Designing a helical minibinder for FliT

A single phenylalanine sits among the aliphatic and polar side chains of a mostly helical site on FliT, a flagellar protein from Gammaproteobacteria and our target.

Target sequence: MNELNAYDDALTNNIATLQRLLMSHQYEEALACMDERLAIIAALTEFSRQKKMVSTDIATLVREQLAREQELRGQVDTFKNEIAMQLVALGRANKAKSTYHGNR

Starting sequence of the 84-residue minibinder: MSKKLTKKEKEEKKKEEKEEKKIKKLKKKLKKLKEREKEFEELYEEMMKAAEDDEDEEVFVQLIYMAFYTNIFKEYKKIKKALQ

Modelled complex:
């Protein structure tokens, strides 16, 4: 029971930290934060495999943590679109330079 | 006739070609990542449907989803960083 609360706190603090780092464009720290998140998920997965009598409490925690992760999807979708648009713009700029140099 | 201008133009053209290859590689990586994400979302829906009456199975499917999504997001952040 106390271990499950520790996992809940760790995941909650982790995603709050991740959101803050993404908002401040701290990409290296954000990548490290995501690695920490994967470690917490792996530990929770092993805990769940070993602790058969807390399955209902674990199910509630996982459902709630997944919902918090899914709240970032809007930000992720915006971010994916920014990447795609930036790649298109860079491609157009590079082609313009190549045409100028090759034709002039 | 200036040969320095010709040599300089060749160096610039090679630099532009190198940048073009980088852009194409990142575009291909982004496309593959979007395809993997869509394929996994469909698989997740199938796995959740199969686990409909088994709460323990649903927990593990959801844990797999959380891990997968975290990894996908990391890949998008790596592409963004490469654009800097």
């Amino acid at each position: 029971m106390n271990e499950l609360n520790a996992y809940d706190d760790a995941l909650t603090n982790n995603i709050a930290t991740l959101q803050r780092l993404l908002m401040s464009h701290q990409y290296e720290e954000a990548l490290a934060c995501m690695d920490e998140r994967l470690a917490i998920i792996a530990a929770l997965t092993e805990f769940s495999r070993q602790k058969k009598m807390v399955s209902t409490d674990i199910a509630t925690l996982v459902r709630e943590q997944l919902a918090r992760e899914q709240e970032l999807r809007g930000q992720v979708d915006t971010f994916k679109n920014e990447i795609a648009m930036q790649l298109v713009a860079l491609g157009r700029a590079n082609k313009a330079k190549s045409t100028y140099h090759g034709n002039r | 006739m200036s040969k320095k201008l010709t040599k300089k133009e060749k160096e610039e053209k090679k630099k532009e070609e190198k940048e073009e290859k980088k852009i194409k590689k990142l575009k291909k990586k982004l496309k593959k990542l979007k395809e993997r994400e869509k394929e996994f979302e469909e698989l997740y829906e199938e796995m959740m449907k199969a686990a409909e009456d088994d709460e323990d199975e649903e927990v593990f499917v959801q844990l797999i989803y959380m891990a997968f999504y975290t990894n996908i997001f990391k890949e998008y952040k790596k592409i963004k960083k490469a654009l800097q």

Every structure here is predicted, and each binding verdict is computed from the modelled interface rather than measured. Each candidate is made from, and compared with, the best design so far, called the parent sequence.

What happens with L63Y, in the binder's second helix?

Prediction: Computed binding goes down. Leucine rests against target Leu44, Thr45 and Val62, whereas tyrosine meets Leu38, Ile41 and Ala42, and nearby binder Val59 changes partners too. The larger ring probably cannot fit where leucine sits, shifting this part of the interface.

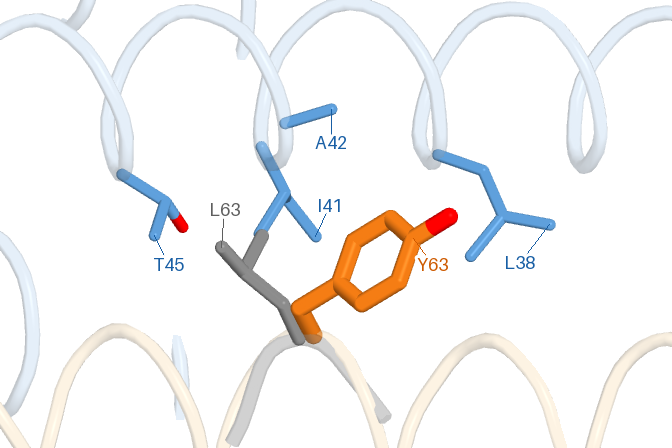
L63Y with the old binder laid onto the new pose, showing the old side chain in gray, the new in orange, and target Leu38, Ile41, Ala42 and Thr45 in blue. Here and below, any dashes link polar atoms that lie close in one sampled model; the discussion ignores those that don't recur across predictions.

What does removing a charge from the first helix with E20Q do?

Prediction: Predicted binding is essentially unchanged. Glutamate only grazes target Asn94, while glutamine settles against it. Elsewhere, binder Glu55 loses its salt bridge to target Arg63, so small changes may cancel. Glutamate stays.

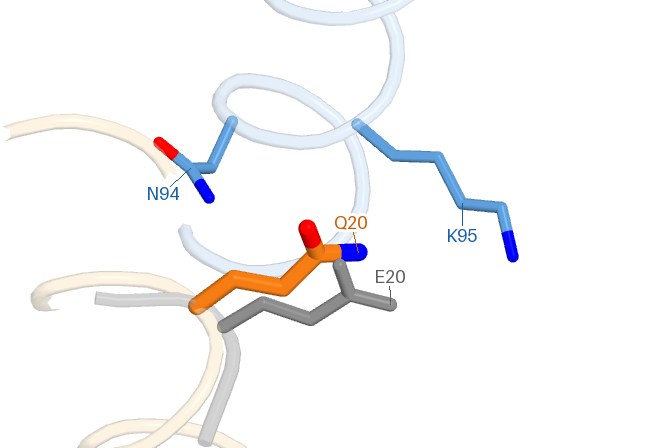
E20Q beside target Asn94 and Lys95.

How about adding a charge to the second helix with N71K?

Prediction: The predicted effect is neutral, and the swap is not kept. Asparagine and lysine both lie against target Leu38, and lysine's flexible chain may let its charge remain in water.

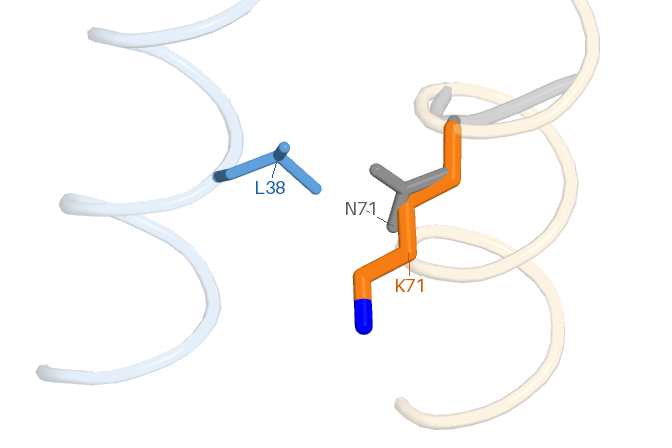
N71K next to target Leu38.

How does a candidate fare with two new aromatic rings, E41Y in the first helix and L83F at the end of the second?

Prediction: It is predicted to bind more weakly. Binder Glu41 forms a salt bridge with target Arg73, which tyrosine hardly reaches. Phenylalanine keeps leucine's target partners, Ile83, Gln86 and Leu87. The lost charge pair is a plausible cause, but neither swap is tested alone.

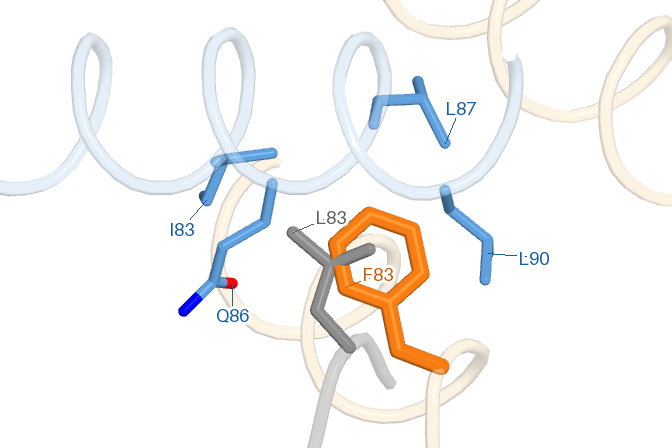
L83F among target Ile83, Gln86, Leu87 and Leu90.

What should we expect from L30F, in the first helix?

Prediction: Computed binding goes up, and this candidate becomes the parent sequence. Both side chains touch target Ile83, Ala84 and Leu87, and some other first-helix contacts disappear, so the partners alone do not explain the result. A broad, flat ring may cover this hydrophobic patch more fully.

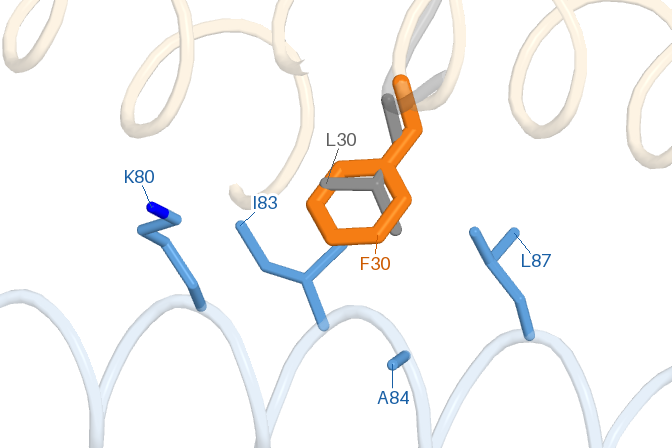
L30F with target Lys80, Ile83, Ala84 and Leu87.

How does the second helix respond to the bulky swap N71W?

Prediction: Computed binding holds about level, so asparagine remains. Despite its size, tryptophan only brushes target Leu38, against which asparagine packs, and contacts elsewhere both come and go. With lysine also tolerated, position 71 seems to contribute little.

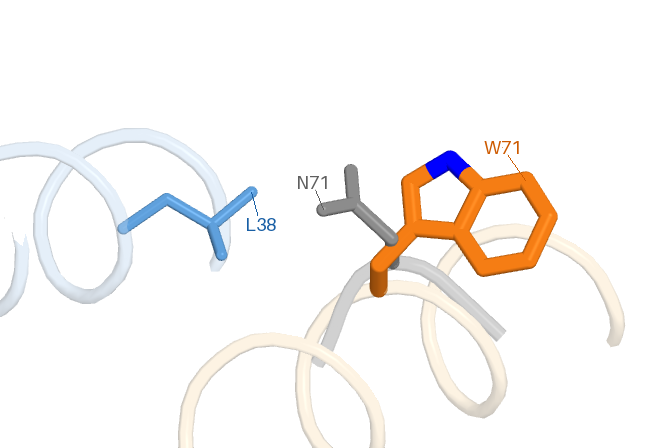
N71W near target Leu38.

What if F30I puts a branched aliphatic side chain into the first helix?

Prediction: This is a predicted loss. Phenylalanine spans target Ile83, Ala84 and Leu87, but isoleucine reaches only Leu87. Binder contacts with target Val54 also vanish. Hydrophobicity alone appears insufficient at position 30, where reach and shape probably count too.

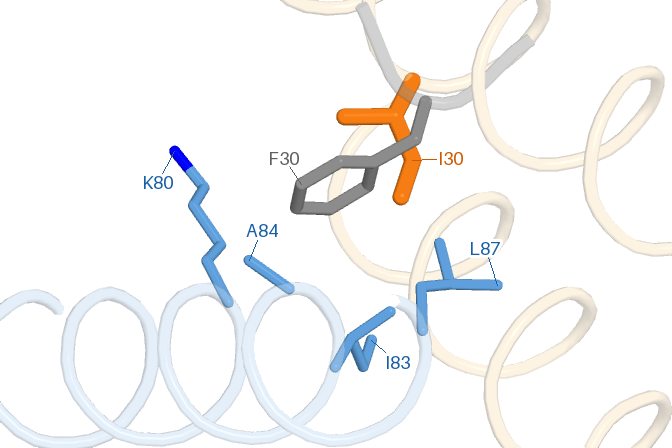
F30I facing target Lys80, Ile83, Ala84 and Leu87.

Does moving a side-chain branch matter in I23L, earlier in the same helix?

Prediction: There is no clear predicted change. Isoleucine contacts target Leu90, and leucine adds Leu87. Either hydrophobic shape seems adequate here, and an extra contact need not bring an advantage. The parent sequence keeps isoleucine.

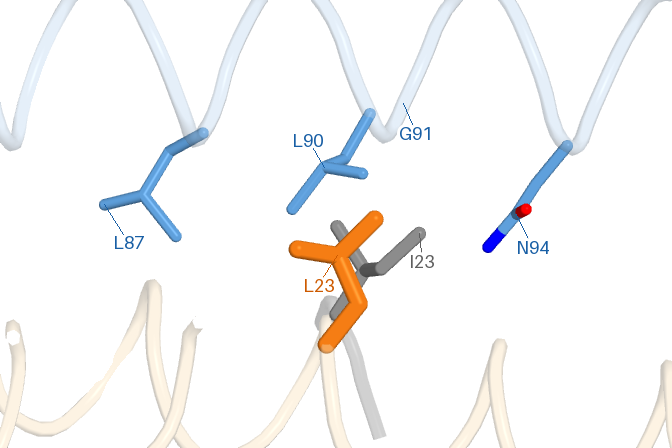
I23L alongside target Leu87, Leu90, Gly91 and Asn94.

What comes of pairing E16P in the first helix with V59I in the second?

Prediction: Predicted binding stays about the same, and neither swap is retained. Binder Glu16's hydrogen bond to target His101 gives way to a backbone hydrogen bond between position 16 and target Asn94. At binder position 59, valine touches target Val54 and Ala59, while isoleucine touches Ser55, Ile58 and Ala59. The swaps could each be harmless or could offset one another.

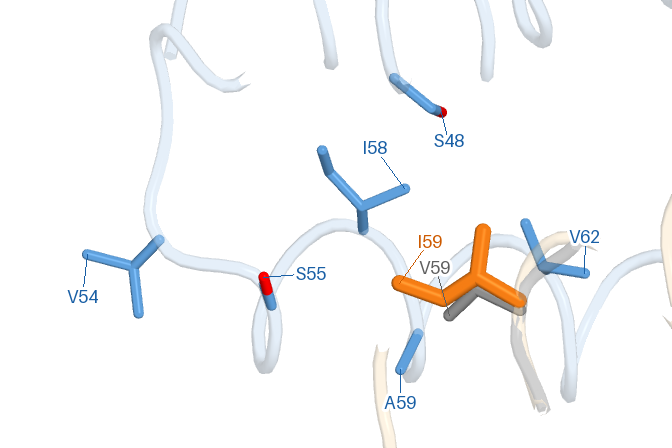
V59I amid target Ser48, Val54, Ser55, Ile58, Ala59 and Val62.

What follows when K74F trades a charge for a ring in the second helix?

Prediction: Computed binding goes down sharply. Lysine lies along target Met34 and forms a salt bridge with Asp35. Phenylalanine touches target Leu31 and Met34 but offers the aspartate no partner. Lysine likely suits this mixed surface because it has both a hydrocarbon stem and a charged tip.

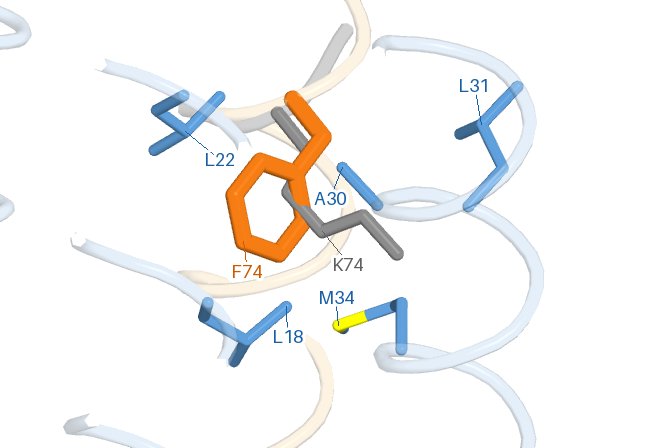
K74F with the old binder laid onto the new pose, near target Leu18, Leu22, Ala30, Leu31 and Met34.

Where do E37Q in the first helix and L83P in the second take us?

Prediction: The predicted effect is negative. Binder position 37 exchanges a salt bridge with target Lys80 for a hydrogen bond. Leucine's contacts with target Ile83, Gln86 and Leu87 become proline's with Gln86 and Leu90, and proline tends to disturb helices. Either swap could be responsible.

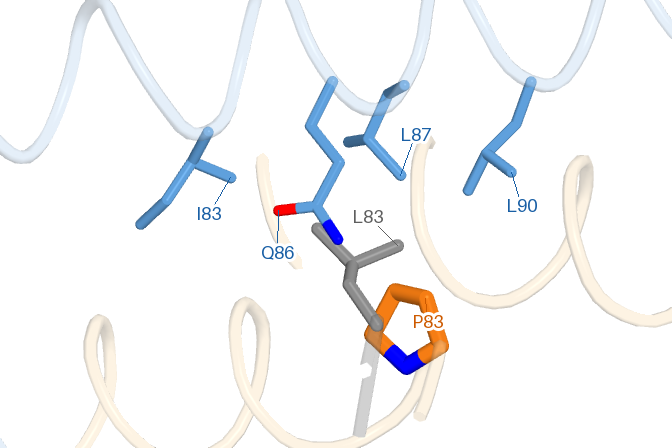
L83P beside target Ile83, Gln86, Leu87 and Leu90.

What if I23L returns together with F30N, both in the first helix?

Prediction: Predicted binding is reduced. Binder Leu23 again adds target Leu87 to its contact with Leu90. The small, polar asparagine keeps target Leu87 but loses phenylalanine's hold on Ile83 and Ala84. Because I23L alone is neutral, F30N is the likely cause.

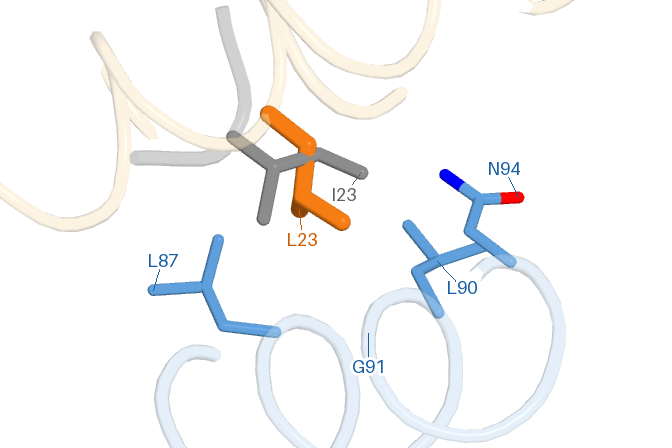
I23L with target Leu87, Leu90, Gly91 and Asn94.

How does one aromatic ring compare with another in Y76W, on the second helix?

Prediction: The candidate is predicted to bind more weakly. Both rings meet target Phe79, Lys80 and Ile83, but binder Tyr69 loses target Glu69 and Val76, and binder Lys77 loses target Met34. The larger ring may nudge its neighbours out of place.

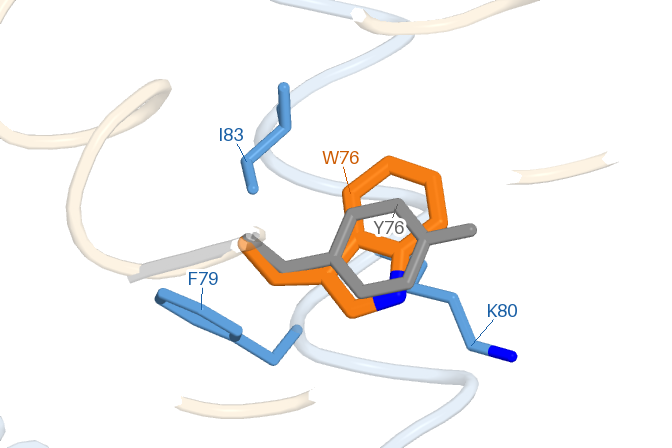
Y76W against target Phe79, Lys80 and Ile83.

What do the adjacent swaps M66Q and A67L do in the middle of the second helix?

Prediction: They bring a large predicted loss. In the parent sequence, Met66 nestles among target Ile41, Gln65, Leu66 and Glu69, while binder Ala67 skims target Leu38 and Ile41. The candidate cannot be placed reliably on the target, so its contacts are unknown. Added polarity at 66, crowding at 67, or both could be at work.

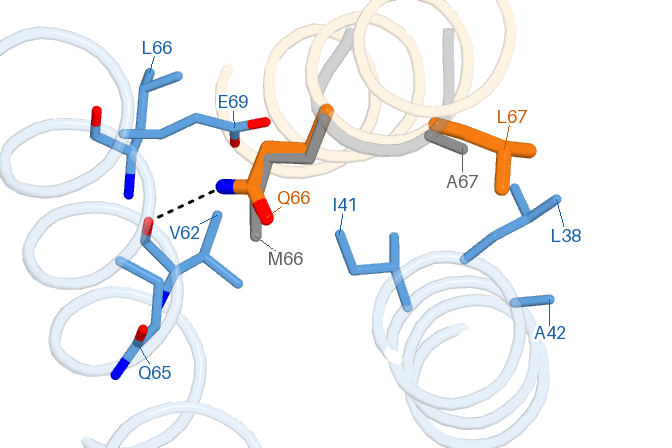
M66Q and A67L with target Leu38, Ile41, Ala42, Val62, Gln65, Leu66 and Glu69.

And if Y65K and M66E put opposite charges into that stretch?

Prediction: Predicted binding is greatly reduced. Binder Tyr65 normally leans on target Leu66 and hydrogen-bonds to Arg73, while binder Met66 touches target Ile41 and Glu69, among others. Again, no trustworthy arrangement emerges. Glutamate may be ill suited to a partly hydrophobic spot beside another glutamate, but losing the tyrosine could matter as much.

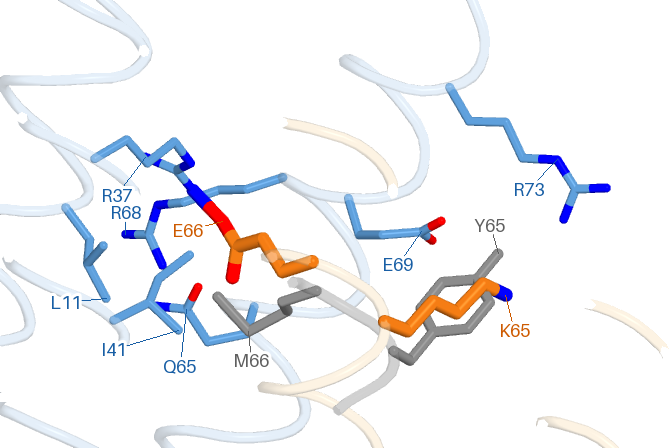
Y65K and M66E near target Arg37, Ile41, Gln65, Arg68, Glu69 and Arg73.

What happens when T70G removes a side chain from the second helix?

Prediction: The predicted effect is positive, and T70G joins the parent sequence. Threonine presses against target Met34 and Leu38, which glycine scarcely contacts. Some neighbouring contacts fade as well, but binder Phe73 gains target Ala30, and binder Lys77 gains packing and a salt bridge with target Glu28. Although glycine usually destabilizes helices, removing bulk here may let the helix settle more favorably farther along.

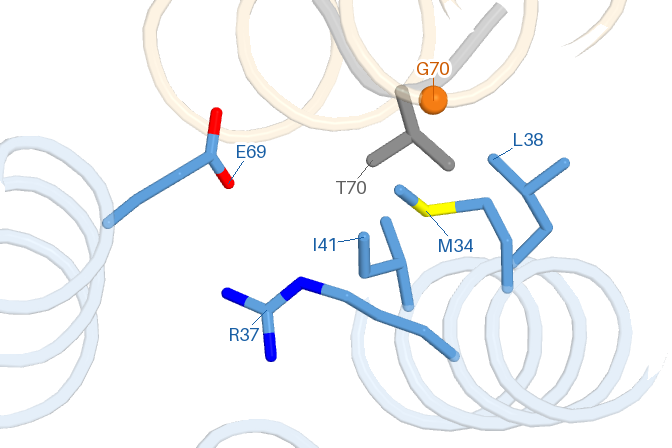
T70G opposite target Met34, Arg37, Leu38, Ile41 and Glu69.

How do V59T and K77I, toward opposite ends of the second helix, play out together?

Prediction: This candidate is predicted to bind more tightly, and both swaps are kept. Threonine retains valine's contact with target Ala59 and adds Val62. Isoleucine gives up lysine's salt bridge to target Glu28, keeps Tyr27, Leu31 and Phe79, and adds Leu22 and Ala30. That largely hydrophobic pocket plausibly prefers isoleucine, though the credit cannot be divided between the swaps.

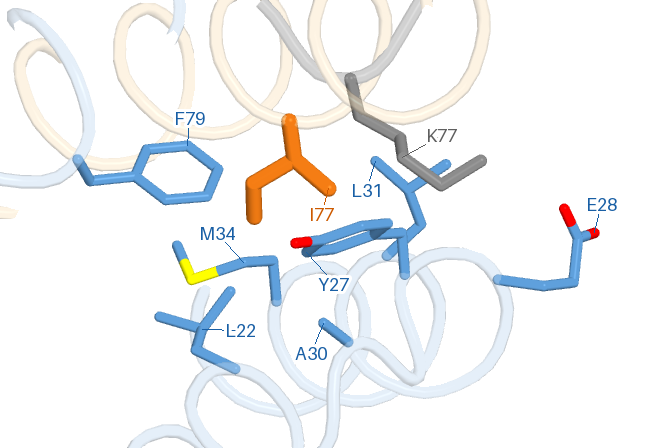
K77I among target Leu22, Tyr27, Glu28, Ala30, Leu31, Met34 and Phe79.

The best design overall carries L30F, V59T, T70G and K77I. It is predicted to bind far more tightly than the starting design, and its interface is modelled with confidence.

Final sequence: MSKKLTKKEKEEKKKEEKEEKKIKKLKKKFKKLKEREKEFEELYEEMMKAAEDDEDEETFVQLIYMAFYGNIFKEYIKIKKALQ

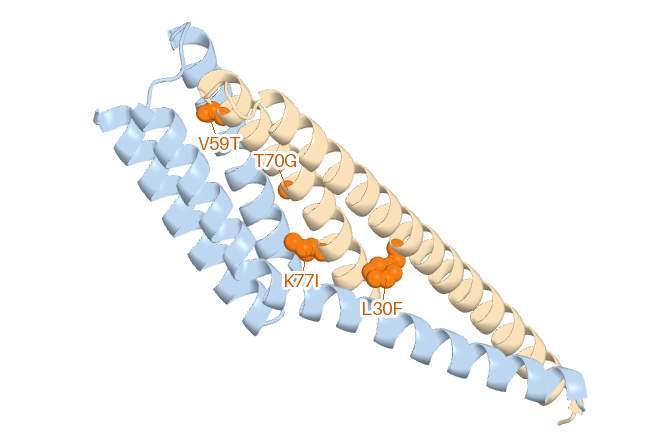
The whole final complex, with the target pale blue, the binder pale orange and the side chains that differ from the start as orange spheres.

So what does FliT want from a binder? Along the first helix, the predictions favor phenylalanine at position 30, covering target Ile83, Ala84 and Leu87, over leucine, isoleucine or asparagine. Along the second, they favor leucine at 63 and tyrosine at 76 over the larger rings tried, and glycine over threonine at 70. They also favor isoleucine at 77 in combination with threonine at 59. Binder Ile77 joins binder Phe73, which is never varied, against target Leu22 and Phe79, the site's single phenylalanine.

Around this hydrophobic packing, the predictions favor matched charges, most clearly binder Lys74 with target Asp35. Binder Glu37 and Glu41, paired with target Lys80 and Arg73, also seem worth keeping, as do the packing side chains of binder Tyr65, Met66 and Leu83, although the evidence for all of these comes from double swaps. Binder positions 20, 23 and 71 tolerate the alternatives tried. The changes most worth avoiding are those with the largest predicted losses: replacing the lysine at 74 with a ring, and reworking binder positions 65 to 67 with polar, charged or bulkier side chains.